# An antibody Fv against a Bacillaceae DUF3006 protein

A glutamate on a helix stands out at this site, where both chains of the starting antibody hydrogen-bond to it. It belongs to the target, a DUF3006 domain-containing protein from Bacillaceae, whose sequence here may cover just one domain.

Target: MEKYTIDRFEGELAVLLLSGNETVQKDVPKEQLPDGVQEGDVIKIKWMDDGTVKEATFNKEETESRKEKAKSLLEKLKNKK

Starting Fv: VH: QVQLQESGAELVRPGASVKLSCKASGYTNNLYFMNWVKQRPGQGLEWIGNIHYDNGETNYNQKFKDKATLTVDKSSNTAYIQLSSPTSEDSAVYYCTRKDTPSYYWGQGTTLTVSA VL: DIQLTQSPALMSASPGEKVTMTCSASSSVSSIYWYQQKPRSSPKPWIYLTSYLESGVPARFSGSGSGTSYSLTISSMEAEDAATYYCQQYYSNRLTFGGGTKLELK

Structure prediction before any mutation:
Amino acid sequence: MEKYTIDRFEGELAVLLLSGNETVQKDVPKEQLPDGVQEGDVIKIKWMDDGTVKEATFNKEETESRKEKAKSLLEKLKNKK
Amino acid sequence: QVQLQESGAELVRPGASVKLSCKASGYTNNLYFMNWVKQRPGQGLEWIGNIHYDNGETNYNQKFKDKATLTVDKSSNTAYIQLSSPTSEDSAVYYCTRKDTPSYYWGQGTTLTVSA
Amino acid sequence: DIQLTQSPALMSASPGEKVTMTCSASSSVSSIYWYQQKPRSSPKPWIYLTSYLESGVPARFSGSGSGTSYSLTISSMEAEDAATYYCQQYYSNRLTFGGGTKLELK
Repeated sequence: MEKYTIDRFEGELAVLLLSGNETVQKDVPKEQLPDGVQEGDVIKIKWMDDGTVKEATFNKEETESRKEKAKSLLEKLKNKK
Repeated sequence: QVQLQESGAELVRPGASVKLSCKASGYTNNLYFMNWVKQRPGQGLEWIGNIHYDNGETNYNQKFKDKATLTVDKSSNTAYIQLSSPTSEDSAVYYCTRKDTPSYYWGQGTTLTVSA
Repeated sequence: DIQLTQSPALMSASPGEKVTMTCSASSSVSSIYWYQQKPRSSPKPWIYLTSYLESGVPARFSGSGSGTSYSLTISSMEAEDAATYYCQQYYSNRLTFGGGTKLELK
């Protein structure tokens, strides 16, 4: 299974970025993802051969870890000024 | 696999508060929304609303916003629906259902009978 | 909210007949889910994302459609297929169900 971050929603599509390589983008209908996913969530996905989501799981620990890293970086940038 | 176990059948008097539960067991993935669905005898399925286990967000069908209150206890993976001032119109089977990608799992249903 | 209209509300078929029922949406949706329900039983997931069969669903079933027009087809009716079929859609964290098509054995 590959890890993606939900970067944003565009209507009923979720724009996913591959963890570790955000140049890889997938646009996926929200209905193929677990109900209630939010922007910034980290999701493990297994794909069908036709590009449809076969399995998707929310990774709470990774989601919280990414949020804490982003918050810490913003605080460091503010403090340098 | 995830199993959804609903509380047992209820027989209540009109106006008596009633709270039904749906417990997720065998769960290994995060829970998101739990949906509640009503079906009166011989009739179709009506979506009541849902609640998000993690952040408590609720979405209600306008028809049910003054009838149903959805809550969760995420420490026990249990969702609840409370029906205010039950009447005979509330006699139905109540299902919980959630999407575990790619499809939905359903509870066995709870029969509520509101007697005169 | 998106409205789903199922047609016909009631139909019958003899063993071996092809059955087609429809689900029409009031505005475009991405896909449709189908459920089979028999008396005194919970709805059973049957078809997901318009065309994928749930595990254990006989190959005689198929789903198709796009936009506002969707259908469930049984290539050859069998007695066990007599049931009520519901369509469902998802949009913006909300669900809606069609009114159902009751399929009876002739």

All structures here are computed, and every effect on binding is a prediction drawn from them, not a measurement. Numbering runs sequentially along each chain, without an antibody scheme. Each step mutates the parent, meaning the best design so far, and is compared with it.

## Around target E31, D35 and E12

Step 1. Light S31, in CDR-L1, hydrogen-bonds to target E31, including through its own backbone. What does light S31K do?

Result: The variant scores below the parent and is dropped. The model cannot place it reliably. Lysine could in principle pair with glutamate, but it may be too long for such a close approach.

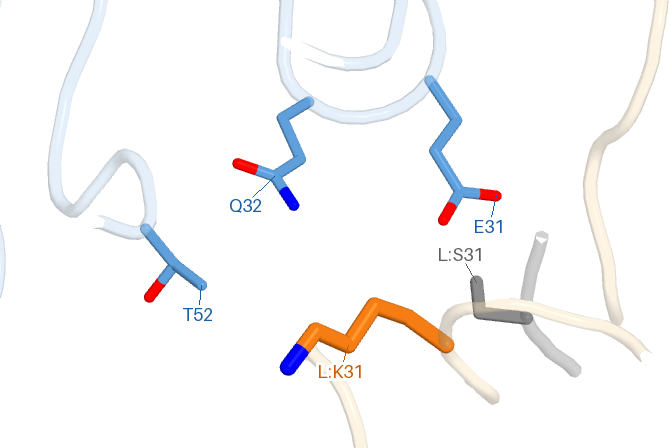
Light S31K beside target E31, Q32 and T52, with the old side chain gray, the new one orange and target residues blue. Dashes in these pictures mark polar contacts in a single prediction; a bond that most other predictions lack is treated as absent in the text.

Step 2. Heavy T58, in CDR-H2, has no consistent target contact, while the backbone of light S92, in CDR-L3, hydrogen-bonds to target E12. How does heavy T58I + light S92N fare?

Result: The modelled interface improves, and both mutations are carried forward. Heavy I58 makes no lasting contact, and light N92 keeps the backbone bond. The pose shifts, however, and heavy L31, F33 and H52 gain hydrogen bonds to target D35. These may explain the gain, though this step cannot separate the mutations.

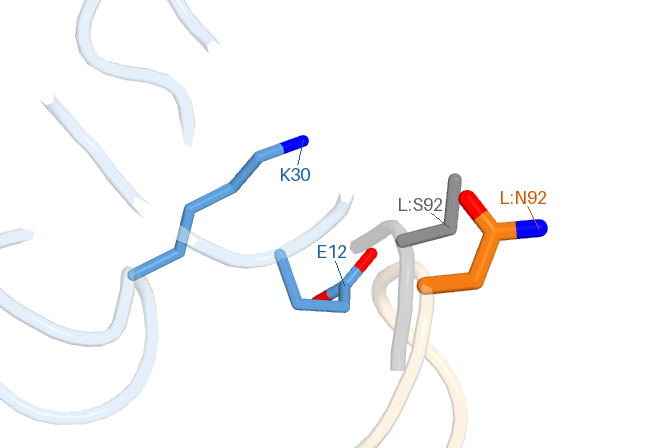
Light S92N near target E12 and K30.

Step 3. Heavy Y32, in CDR-H1, only grazes target D35. What happens with heavy Y32F?

Result: The prediction is about level, so the parent stays. Phenylalanine makes the same faint contact, suggesting that the hydroxyl adds little in this pose.

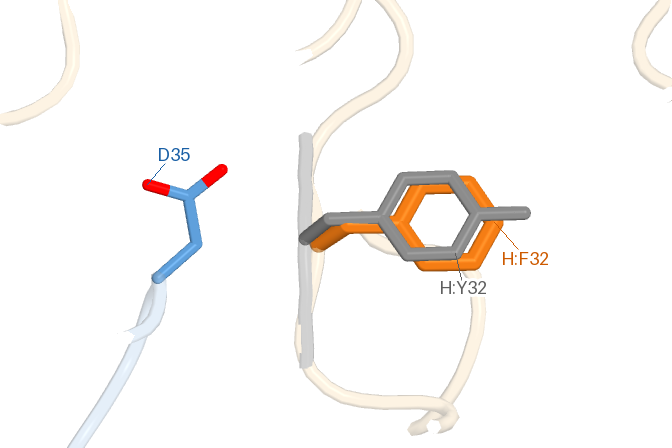
Heavy Y32F next to target D35.

Step 4. The backbone of light N92 hydrogen-bonds to target E12. What follows from light N92S, which restores serine and leaves heavy I58 in place?

Result: The variant ranks far worse, with no dependable pose, and asparagine stays. Heavy T58I alone therefore does not deliver the earlier gain. Both residues can make the backbone bond, so the contacts do not explain the preference for asparagine.

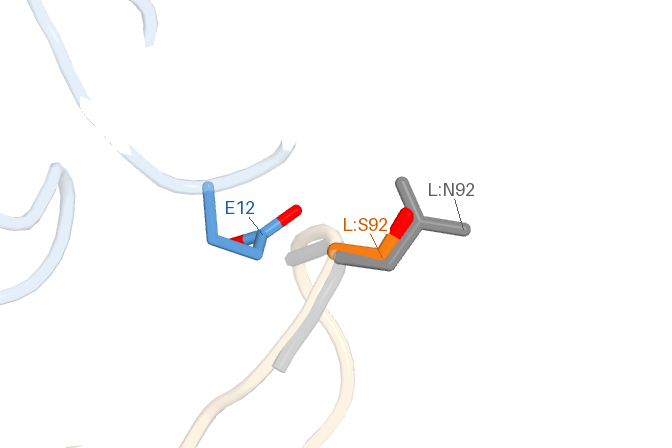
Light N92S near target E12, with the variant laid onto the parent's pose.

Step 5. Light Y91, in CDR-L3, rests against target E12. What is the effect of light Y91A?

Result: The two designs rank about equally, and the parent is retained. Alanine loses that contact and the pose moves. Heavy Y32 now meets target G36 and V37 and hydrogen-bonds to target D41, while heavy L31 and F33 lose their bonds to target D35, and heavy L31 leaves target F58. The gains and losses may cancel.

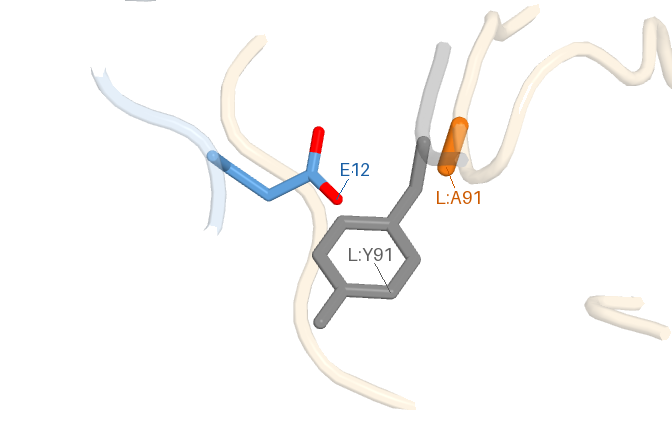
Light Y91A beside target E12.

## CDR-H2 and the light-chain face

Step 6. Heavy Y53, in CDR-H2, has no regular partner on the target. Where does heavy Y53S leave the design?

Result: It comes out ahead in the prediction and becomes the parent. Serine has no regular partner either, but heavy N29 now lies against target P34. Removing a bulky ring may let the neighbouring loop settle, an indirect effect.

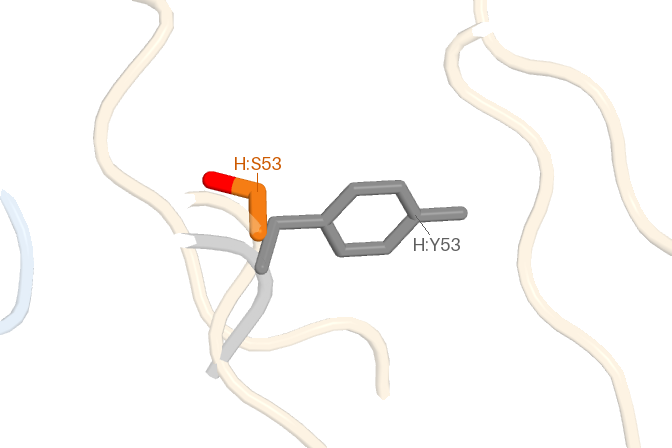
Heavy Y53S, with no target residue near enough to draw.

Step 7. Light S30 touches target P29, and both it and light S31 hydrogen-bond to target E31. How does light S30T + S31K compare?

Result: The pair scores far below the parent and is discarded. No trustworthy pose emerges. Lysine was already unfavorable by itself in an earlier parent, so threonine's share is unknown. Together they may crowd the glutamate.

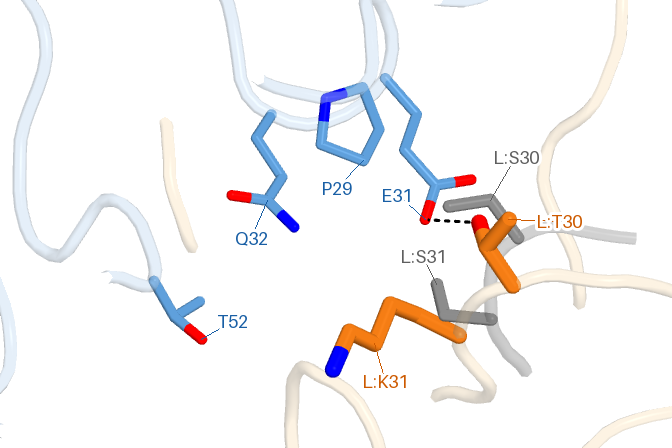
Light S30T + S31K near target P29, E31, Q32 and T52.

Step 8. Light Y48, a framework residue, contacts target M48. Light Y52, in CDR-L2, lies against target M48 and T52 and hydrogen-bonds to target D50. What comes of light Y48D + Y52F?

Result: The modelled interface deteriorates sharply, leaving the pose uncertain, and both tyrosines stay. Aspartate would put a charge beside a nonpolar methionine, and phenylalanine lacks a hydroxyl to offer target D50. Either change could be responsible.

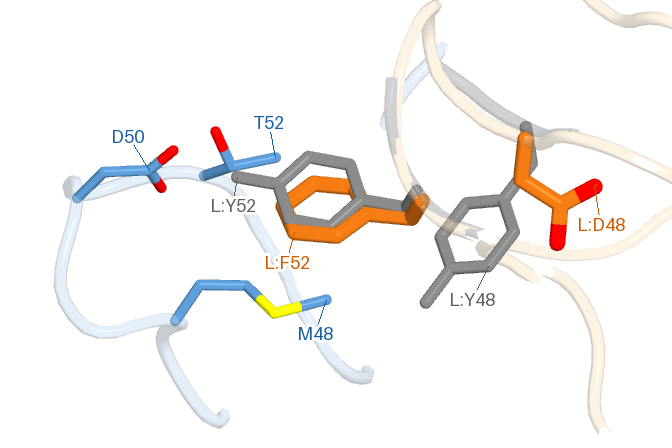
Light Y48D + Y52F near target M48, D50 and T52, laid onto the parent's pose.

Step 9. Light S30 sits against target P29 and hydrogen-bonds to target E31. What about light S30G?

Result: This variant falls far behind in the prediction and is not kept. Glycine scarcely reaches target E31, light N92 loses its bond to target E12, and heavy K74 comes near the similarly charged target K60. The serine hydroxyl probably helps hold the light chain in position.

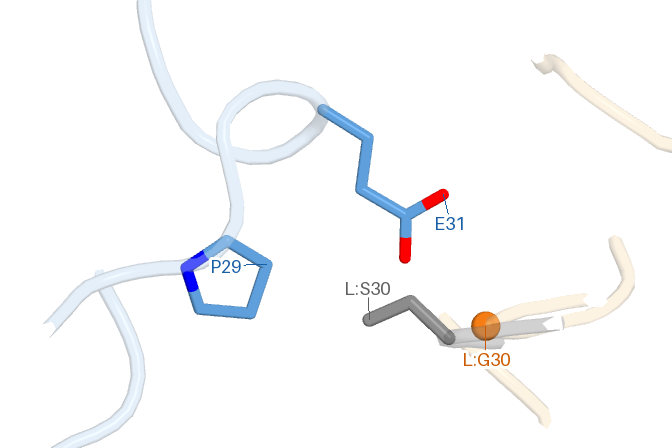
Light S30G beside target P29 and E31.

Step 10. Heavy S53 makes no sustained contact with the target. How does heavy S53R turn out?

Result: Arginine ranks far worse, so serine remains. The model finds no convincing placement. Since serine also outranks tyrosine, this position seems to prefer a small side chain, although no direct contact shows why.

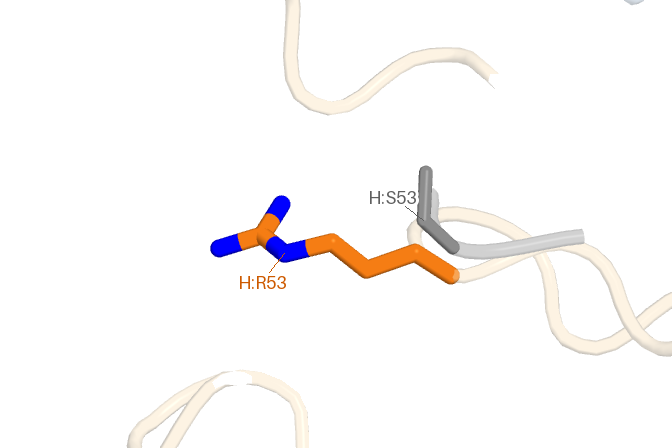
Heavy S53R laid onto the parent's pose, with no target residue close enough to draw.

## The target's strands and neighbouring loops

Step 11. Heavy L31, in CDR-H1, leans on target F58, and light L49, in CDR-L2, on target E31 and Q32. What does heavy L31V + light L49F bring?

Result: The pair scores below the parent, and both leucines stay. Valine contacts target F58 and K60, while phenylalanine contacts target Q32 and T52. New interactions include a salt bridge from heavy D54 to target K60. But heavy H52 loses its bond to target D35, light S30 loses its bond to target E31, and heavy P102 leaves target K54. These losses may outweigh the gains, though neither mutation can be singled out.

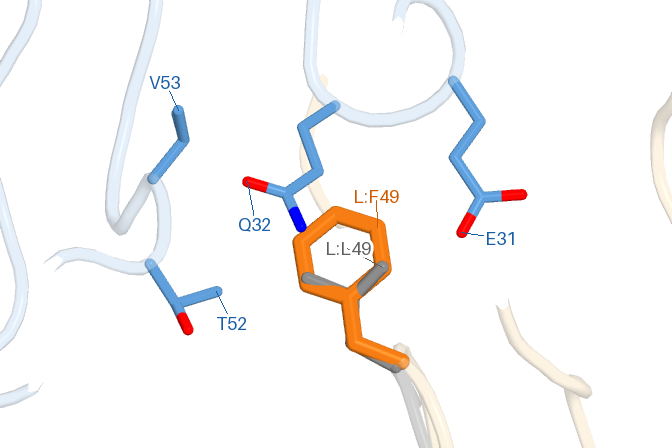
Light L49F near target E31, Q32, T52 and V53.

Step 12. Heavy N29, in CDR-H1, nestles against target P34. What does the model make of heavy N29L?

Result: The modelled interface deteriorates greatly, and the mutation is dropped. The pose is unresolved. Leucine might seem a natural neighbour for proline, but asparagine's polar amide or backbone preferences may support the loop's shape.

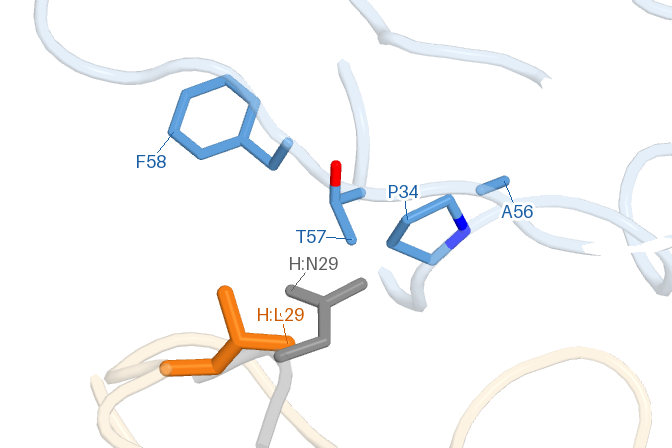
Heavy N29L near target P34, A56, T57 and F58, laid onto the parent's pose.

Step 13. Light Y52 covers target M48 and T52 and hydrogen-bonds to target D50. How does light Y52I perform?

Result: It ranks far worse, and tyrosine is retained. Isoleucine keeps only the contact with target M48. A nonpolar side chain alone seems insufficient, probably because the ring's reach and its hydroxyl serve the rest of this patch.

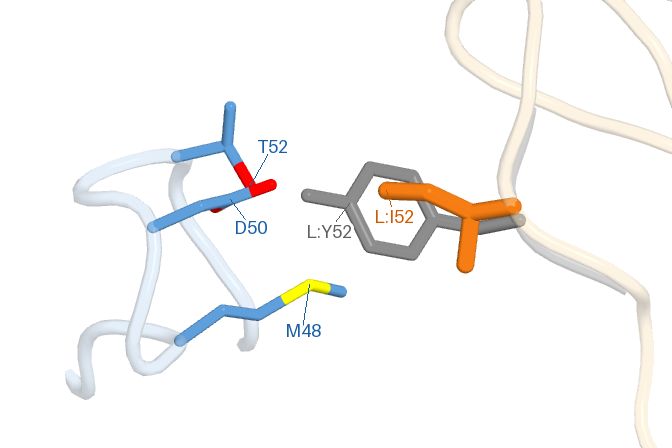
Light Y52I beside target M48, D50 and T52.

Step 14. Light S30 contacts target P29 and hydrogen-bonds to target E31, which light Y33 just brushes. What happens with light S30D + Y33F?

Result: The variant comes out behind in the prediction and is set aside. Aspartate still touches target P29 but brings negative charge close to target E31, while phenylalanine's contact stays faint. The heavy chain also trades contacts, losing the bond from heavy H52 to target D35 among others. Repulsion is a plausible cause, but the mutations are not tested separately.

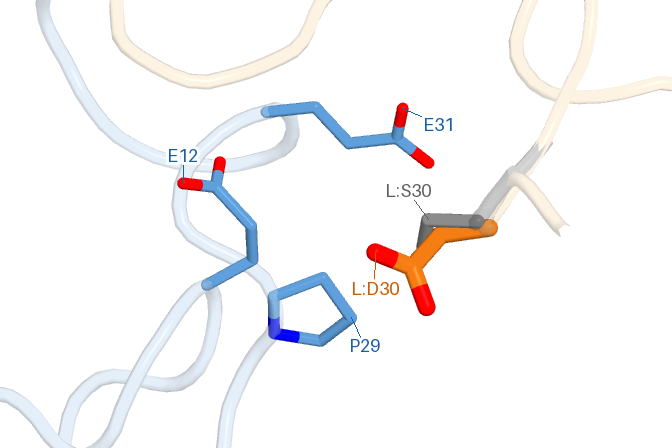
Light S30D near target E12, P29 and E31.

Step 15. Heavy T101, in CDR-H3, touches target Q32 and A56. What does heavy T101P do?

Result: The variant scores above the parent and is carried forward. Proline keeps those contacts and adds target L33 and P34. Its compact nonpolar ring likely fits this surface more fully, and it may also stiffen the loop.

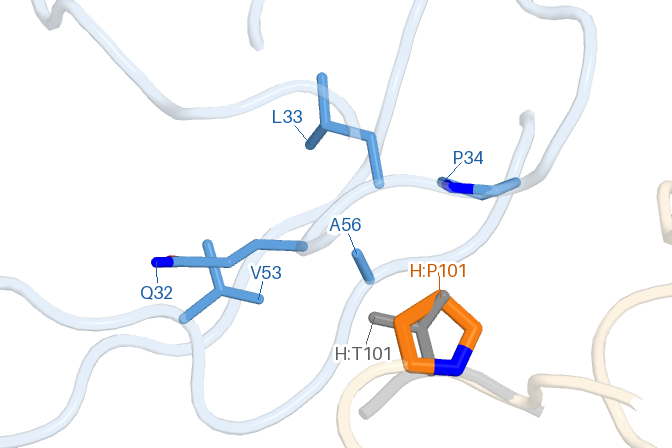
Heavy T101P among target Q32, L33, P34, V53 and A56.

## The whole interface

The best design carries heavy Y53S + T58I + T101P and light S92N. It ranks far better than the start, with moderate confidence in its predicted interface.

Final Fv: VH: QVQLQESGAELVRPGASVKLSCKASGYTNNLYFMNWVKQRPGQGLEWIGNIHSDNGEINYNQKFKDKATLTVDKSSNTAYIQLSSPTSEDSAVYYCTRKDPPSYYWGQGTTLTVSA VL: DIQLTQSPALMSASPGEKVTMTCSASSSVSSIYWYQQKPRSSPKPWIYLTSYLESGVPARFSGSGSGTSYSLTISSMEAEDAATYYCQQYYNNRLTFGGGTKLELK

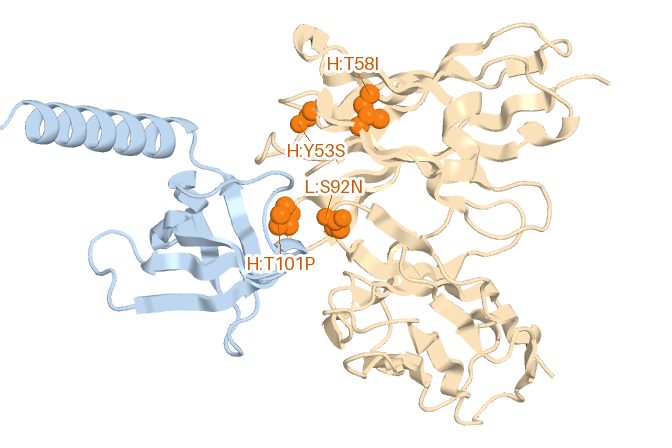
The final complex, with the target pale blue, the binder pale orange and side chains that differ from the start as orange spheres.

The predictions favor a binder that meets the target's acidic residues with well-placed hydrogen bonds. Target E31 pairs with small hydroxyl side chains at light S30 and S31. Target D35 takes hydrogen bonds from heavy L31, F33 and H52, plus a salt bridge from heavy K99, which also bonds to the backbone of target E31 and L33. Target E12 meets the backbone at light 92, where asparagine is preferred to serine.

Nonpolar contacts complete the modelled fit: proline at heavy 101 against target Q32, L33, P34 and A56, and tyrosine at light 52 across target M48 and T52, hydrogen-bonding to target D50. Heavy 29 favors asparagine over leucine, and heavy 53 favors a small residue despite making no steady contact.

The predictions argue against lysine at light 31, glycine at light 30, isoleucine at light 52 and arginine at heavy 53. Aspartate at light 30 or 48 also looks unfavorable, though each appears only alongside another mutation.